Designing a minibinder for a metagenomic tail protein

The target is a tail protein from metagenomes, possibly a single domain of it: MATEIKDRIKTIAVSQVIDASLGAYAAGDVVGADDCCTTLAITWQFDTKVVGGSGKIMEATLFNETENQAVQYDLILFNATPTGELRDNAANTNPIKADRLLWIGTIPFPFSIARGATVATTTQATPSTSGRLPMTFKCADDSSIIQGVLVTNTVYTQTATDDITITLKVKLDQTVTSP

The starting binder is: GPPRPLSDEFMRRYFRKNNGSSPELEAILERMIDEHRRLLAQGPETANRVFYERVQEVRAEVERRRQ

Predicted structure:
Amino acid sequence: MATEIKDRIKTIAVSQVIDASLGAYAAGDVVGADDCCTTLAITWQFDTKVVGGSGKIMEATLFNETENQAVQYDLILFNATPTGELRDNAANTNPIKADRLLWIGTIPFPFSIARGATVATTTQATPSTSGRLPMTFKCADDSSIIQGVLVTNTVYTQTATDDITITLKVKLDQTVTSP
Amino acid sequence: GPPRPLSDEFMRRYFRKNNGSSPELEAILERMIDEHRRLLAQGPETANRVFYERVQEVRAEVERRRQ
Repeated sequence: MATEIKDRIKTIAVSQVIDASLGAYAAGDVVGADDCCTTLAITWQFDTKVVGGSGKIMEATLFNETENQAVQYDLILFNATPTGELRDNAANTNPIKADRLLWIGTIPFPFSIARGATVATTTQATPSTSGRLPMTFKCADDSSIIQGVLVTNTVYTQTATDDITITLKVKLDQTVTSP
Repeated sequence: GPPRPLSDEFMRRYFRKNNGSSPELEAILERMIDEHRRLLAQGPETANRVFYERVQEVRAEVERRRQ
């Protein structure tokens, strides 16, 4: 009933440090921590806490701690590590044909907006702003992780080394321990 | 754009986010930044990979001490 619904809703936040020293991003570049992906395991890793878990992603938010970063981002989601380009500031190749069975979907965020000179830059994807939500997901049988690749579709410069935080609000099919 | 070495500011923020800060941890971080600088002679991918490996080693040690 109401308790089951409450126990099934999970908010999952992941932050990555974005290095401002790498110069401007081109449209279509991967955005993430580091000269990223010195190993292919460095993706946006959203832990549902349920191995083999499933459900729907209802909403997503993106919070860039650096102000005035007016950017249209896409978040490309997979249930295992994709084999396309993962390096920060490199041209994105994901999703590639070989990964077609790993691909969950792509969440386009509305163009992010600065709110005042001292505030971060934010955007939110909802069912009303994206025909891609709600988005059904299924984690791999041996994983609780939804993996993401963030891509900018805007030429922009990250002007300070700050975090981007991406939050997924998911409705799980399985019951998890609540706080 | 093309791959480049991690900046000092990035390495400091990333390390502190993963491990926190203390005089001991800051000393370790400075040695890691110095190591990264030396390893750049072998290329930025090598230097960056080692930095990330060291961050994880330190995190594991910090977790062991909490237990």

Every structure and outcome here is a prediction from a modelled interface, not a measurement.

The first mutant is R13K, in the binder's first helix. The starting design, our current lead, has no reliable placement on the target, so its residues have no contacts to report. Is R13K predicted to outperform it at binding? No, they perform alike. K13 lies against target V17 and T161, hydrogen bonds to the T161 backbone and forms a salt bridge with D162. The swap keeps a long, positive side chain, which may explain the tie. The lead stays.

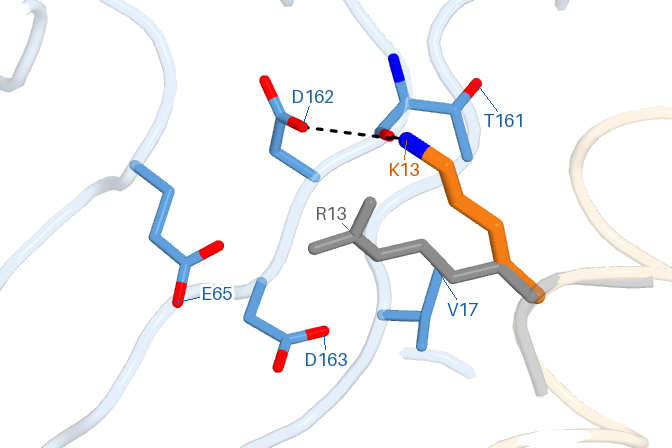
R13K near target V17, T161 and D162, with the old side chain in gray, the new one in orange and target residues in blue. Here and below, any dashes link polar atoms that lie close in one sampled model; a bond that most other predictions lack is treated as absent in the text.

F10M trades an aromatic ring in the first helix for a flexible chain. What is the expected consequence for target engagement? Probably weaker engagement. This mutant also lacks a settled position, so contacts cannot explain the drop. The edit is discarded.

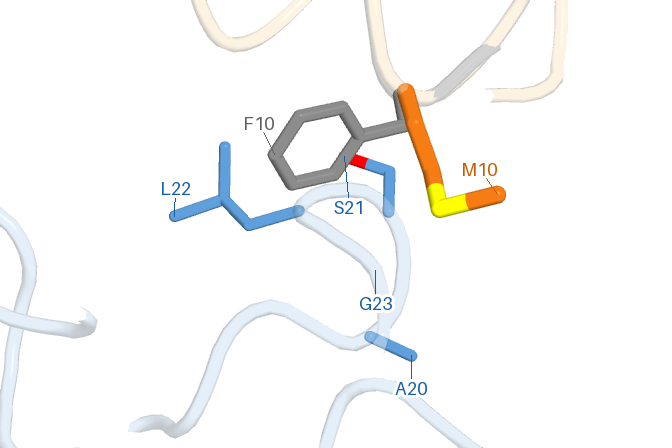
F10M near target S21 and L22, with the old binder laid onto the new pose.

S7P puts proline in the binder's opening loop, while K17F replaces a positive charge in the first helix with a ring. Which way does the pair shift predicted affinity? Downward. The model offers no dependable interface, and neither edit can be singled out. Both are dropped.

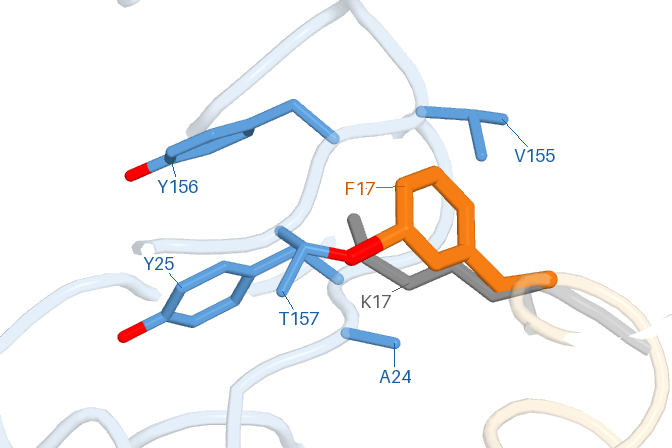
K17F near target Y25 and Y156, with the old binder laid onto the new pose.

Y52R puts a positive charge in place of a ring in the third helix. Would this be a stronger or a weaker candidate for binding? Weaker, the model suggests. Its placement remains uncertain, leaving the reason open, and Y52 stays.

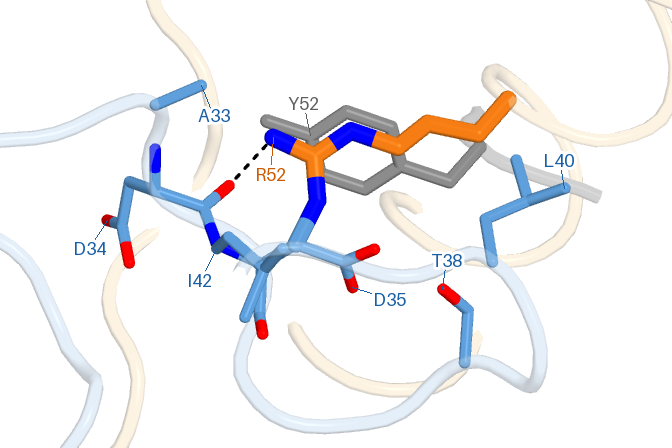
Y52R near target D34, D35 and L40.

R4I swaps a charged residue in the opening loop for a branched, nonpolar one. Is it expected to help or hurt the interaction? Hurt. Again there are no trustworthy contacts to interpret, and the lead is unchanged.

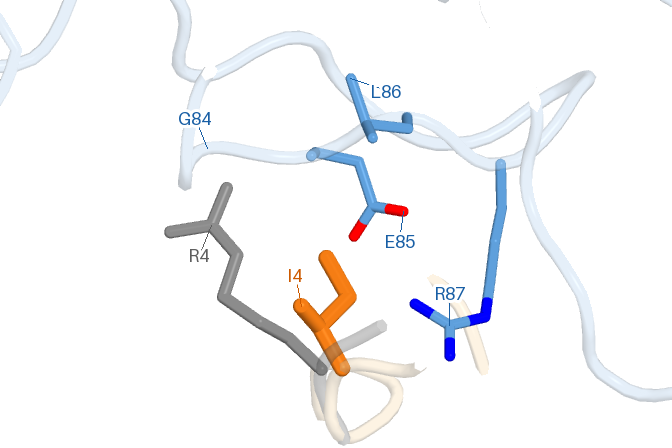
R4I near target E85 and R87, with the old binder laid onto the new pose.

S7H enlarges a loop residue, and R49Q removes a charge from the third helix. Does this mutant outperform the current lead in predicted binding? No, it underperforms. It finds no convincing position, and the effects of the two edits cannot be separated. Neither is kept.

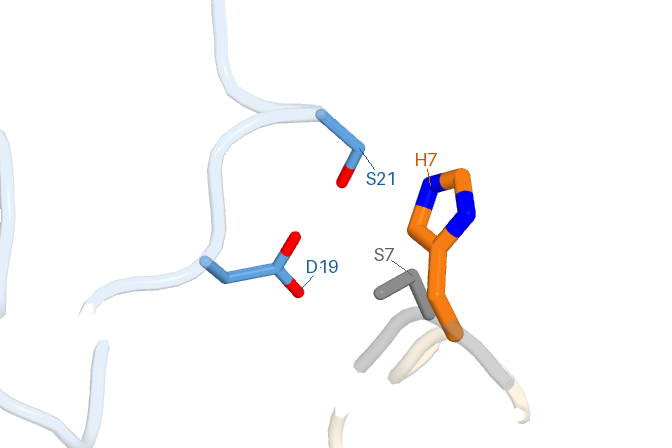
S7H near target D19 and S21.

Y52F removes a hydroxyl and Q56E adds a negative charge, both in the third helix. What should we predict for target engagement? Probably stronger engagement. The binder now settles into a credible position, with F52 against target D34, C36 and L40, while E56 makes no lasting contact. A plain ring may suit the nonpolar C36 and L40 better than tyrosine or arginine does, but the gain belongs to the pair. This mutant becomes the current lead.

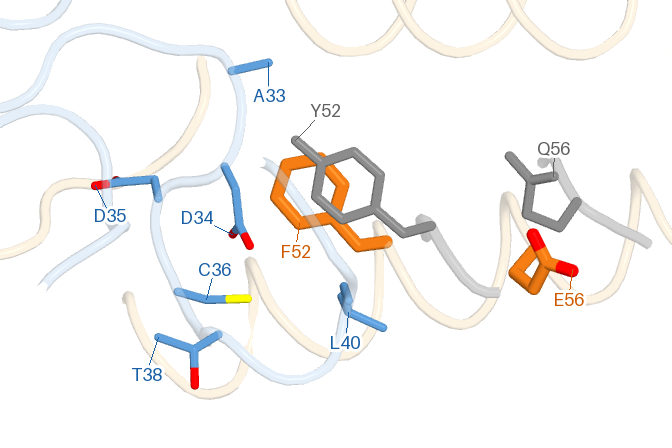
Y52F and Q56E near target D34, C36 and L40.

N48L replaces a small polar residue in the third helix that rests against target C36. In which direction does predicted affinity move? Downward. The binder loses its well-defined placement. Perhaps a polar group is needed so close to target D34 and D35, which leucine cannot hydrogen bond with through its side chain. N48 stays.

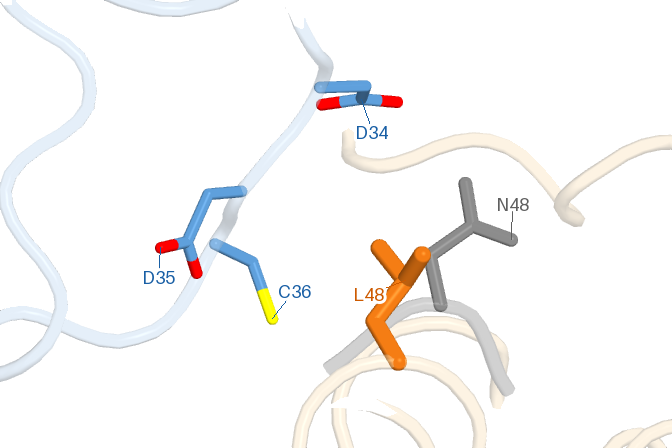
N48L near target D34, D35 and C36.

L6R changes a leucine in the opening loop that only grazes target D19 and D35. Is this predicted to be a stronger or a weaker candidate? Much stronger. R6 packs against target D19 and D88, forms salt bridges with both, and hydrogen bonds to the backbone of A33 and D34. Elsewhere, binder G1 gains a backbone hydrogen bond to target R87, P3 settles against that same residue, and N48 packs against target D35. Arginine's positive charge and several hydrogen bond donors appear to suit this acidic site and may anchor the whole loop. L6R joins the current lead.

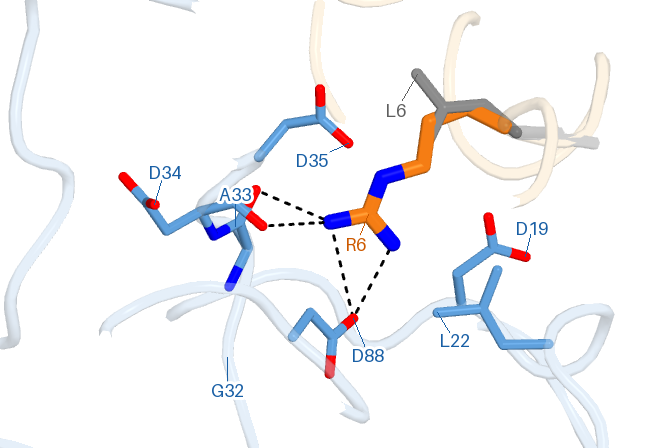
L6R near target D19, A33, D34 and D88.

Y14R replaces a ring in the first helix that lies across target V17 and A33. Would it help or hurt the modelled interaction? Hurt, and badly. R14 still touches V17 but loses A33. Binder R6 and N48 lose hydrogen bonds to the target's A33 backbone and D35, respectively, and P3 leaves target R87. New contacts from R6 to target L22 and from R13 to the target's T161 backbone do not compensate. This nonpolar patch probably needs a broad ring more than a charge, even on so acidic a surface. Y14 stays.

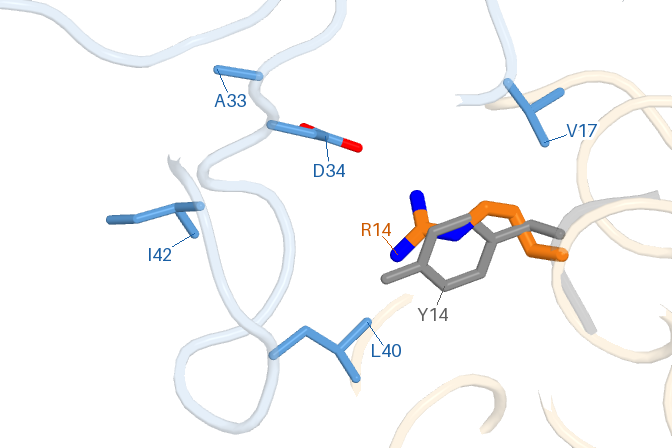
Y14R near target V17 and A33.

E45S shortens a third-helix residue that leans on target C36. Is the mutant expected to outbind the current lead? No, they perform alike. S45 has no persistent contact, but binder F52 picks up C36. The glutamate's contact seems dispensable or easily replaced. The lead is unchanged.

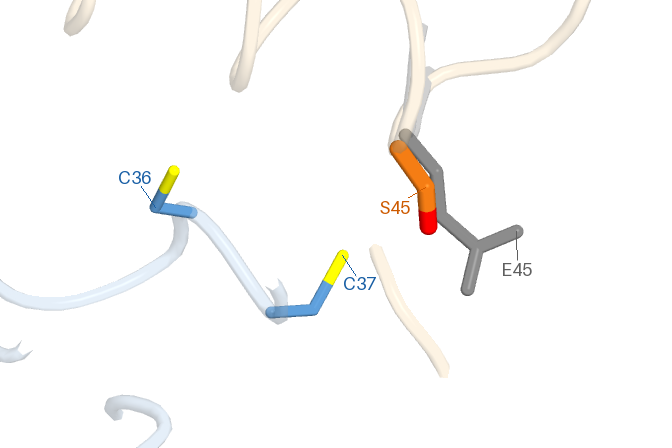
E45S near target C36 and C37.

R13K returns, this time with A41G. In the current lead, R13 packs against target V17, T161 and D162 and forms salt bridges with E65, D162 and D163. A41, in the binder's second helix, has no regular target contact. What is the predicted effect on engagement? Probably no change. K13 keeps V17 and the D162 salt bridge and hydrogen bonds to the T161 backbone, while G41 makes no lasting contact. Binder K17 shifts from target S15 to V17, which Y14 leaves. As with R13K alone, either positive residue seems to serve. Neither edit is carried forward.

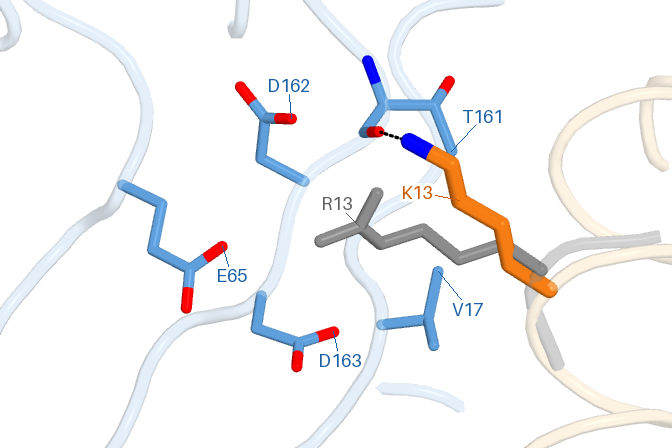
R13K near target E65, T161, D162 and D163.

K17L removes a first-helix lysine that touches target S15 and forms a salt bridge with D163. Which way does computed affinity shift? Downward. L17 keeps the S15 contact but cannot pair with D163, and binder P3 loses target R87. The missing charge is a likely cause, consistent with the earlier mutant containing K17F. K17 stays.

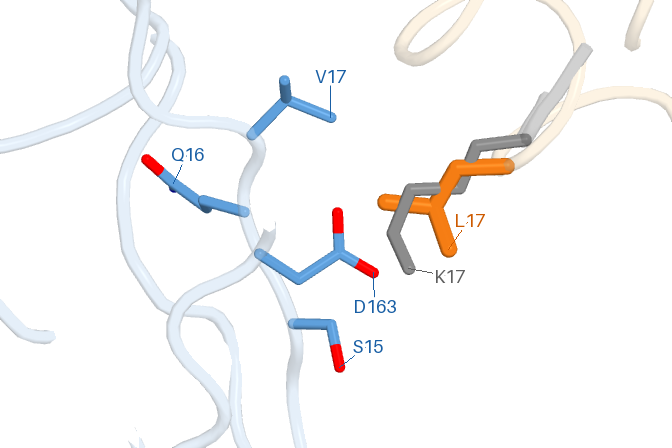
K17L near target S15 and D163.

R6E reverses the charge of the loop residue that bridges target D19 and D88 and bonds to the A33 and D34 backbone. With it comes E9P, at a first-helix residue touching target T161. Is this a stronger or a weaker candidate in the model? Much weaker. The binder can no longer be placed reliably. Glutamate would be expected to repel the aspartates, while proline may disturb the helix, so either or both could be responsible. Both are discarded.

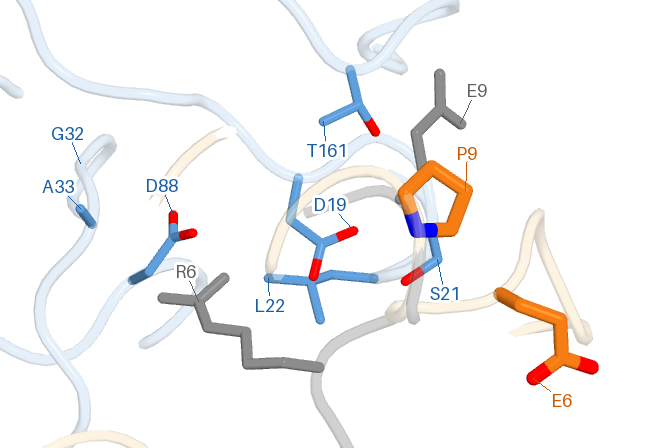
R6E and E9P near target D19, D88 and T161, with the mutant laid onto the earlier design's pose.

R4M and P5M both alter the opening loop, where R4 rests on target L22 and P5 just brushes S21 and L22. Are they predicted to help or hurt? Hurt. M4 keeps L22, and M5 only skims D19, S21 and L22. Binder G1 loses its backbone hydrogen bond to target R87, and E56 loses a contact with target L40. Removing proline may loosen the loop, and losing a positive charge may matter too, as R4I also fared worse. The lead keeps R4 and P5.

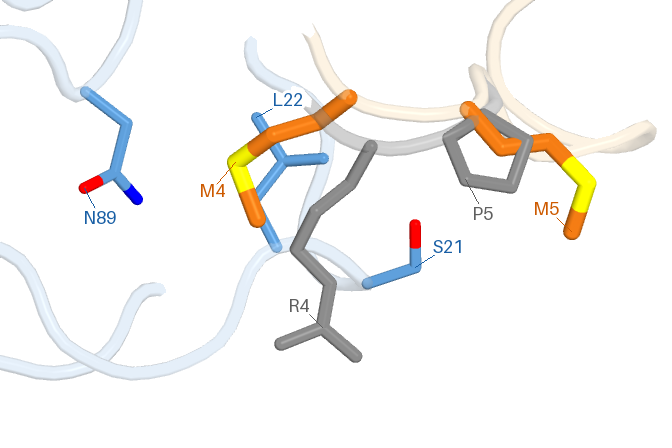
R4M and P5M near target S21, L22 and N89.

N48M replaces the third-helix asparagine that now packs against target D35 and hydrogen bonds to it. Does it outperform the current lead in predicted binding? No, it underperforms by a wide margin. M48 makes only glancing contact with D35 and loses the hydrogen bond. Together with N48L, this suggests that the site wants a compact polar group rather than a larger nonpolar one. The edit is dropped.

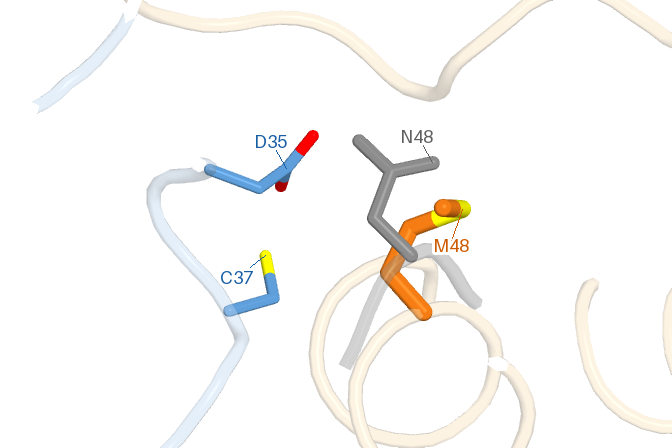
N48M near target D35 and C37.

The best design overall carries L6R, Y52F and Q56E. It has a confidently modelled interface and is predicted to bind far better than the starting binder.

Its sequence is: GPPRPRSDEFMRRYFRKNNGSSPELEAILERMIDEHRRLLAQGPETANRVFFERVEEVRAEVERRRQ

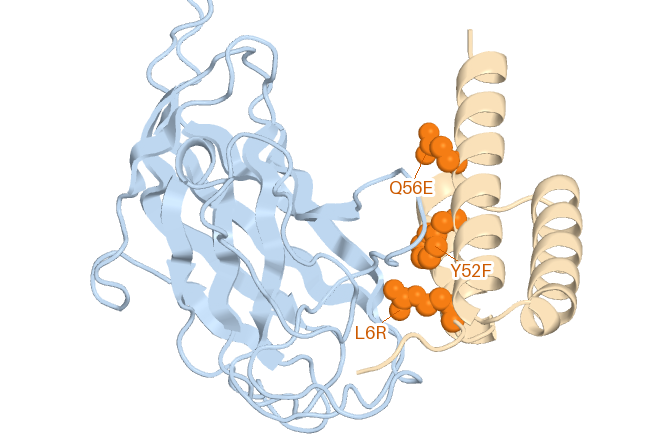
The final complex, with the target in pale blue, the binder in pale orange and the side chains that differ from the start as orange spheres.

What does this target want from a binder? The predictions favor positive charges placed at its acidic sites. Arginine at binder position 6, reaching target D19 and D88, brings the clearest gain from a single edit. Arginine or lysine serves at position 13, near target D162, and lysine suits position 17, beside target D163.

They also favor rings over the nonpolar patches. In the final model, binder F10 and Y14 cover target V17 and A33, and F52 packs against target D35 and I42, although F52 is only ever introduced together with E56. Binder N48 supplies a hydrogen bond to target D35, and the opening loop lies along target L22, R87 and N89, with binder S7 hydrogen bonding to target D19. Binder position 45 tolerates a smaller side chain.

The predictions argue against arginine in place of the rings at binder positions 14 and 52, methionine at 10, and nonpolar replacements at 4, 17 and 48. An acid at position 6 and prolines at 7 or 9 also look risky, though each is tested only alongside another edit.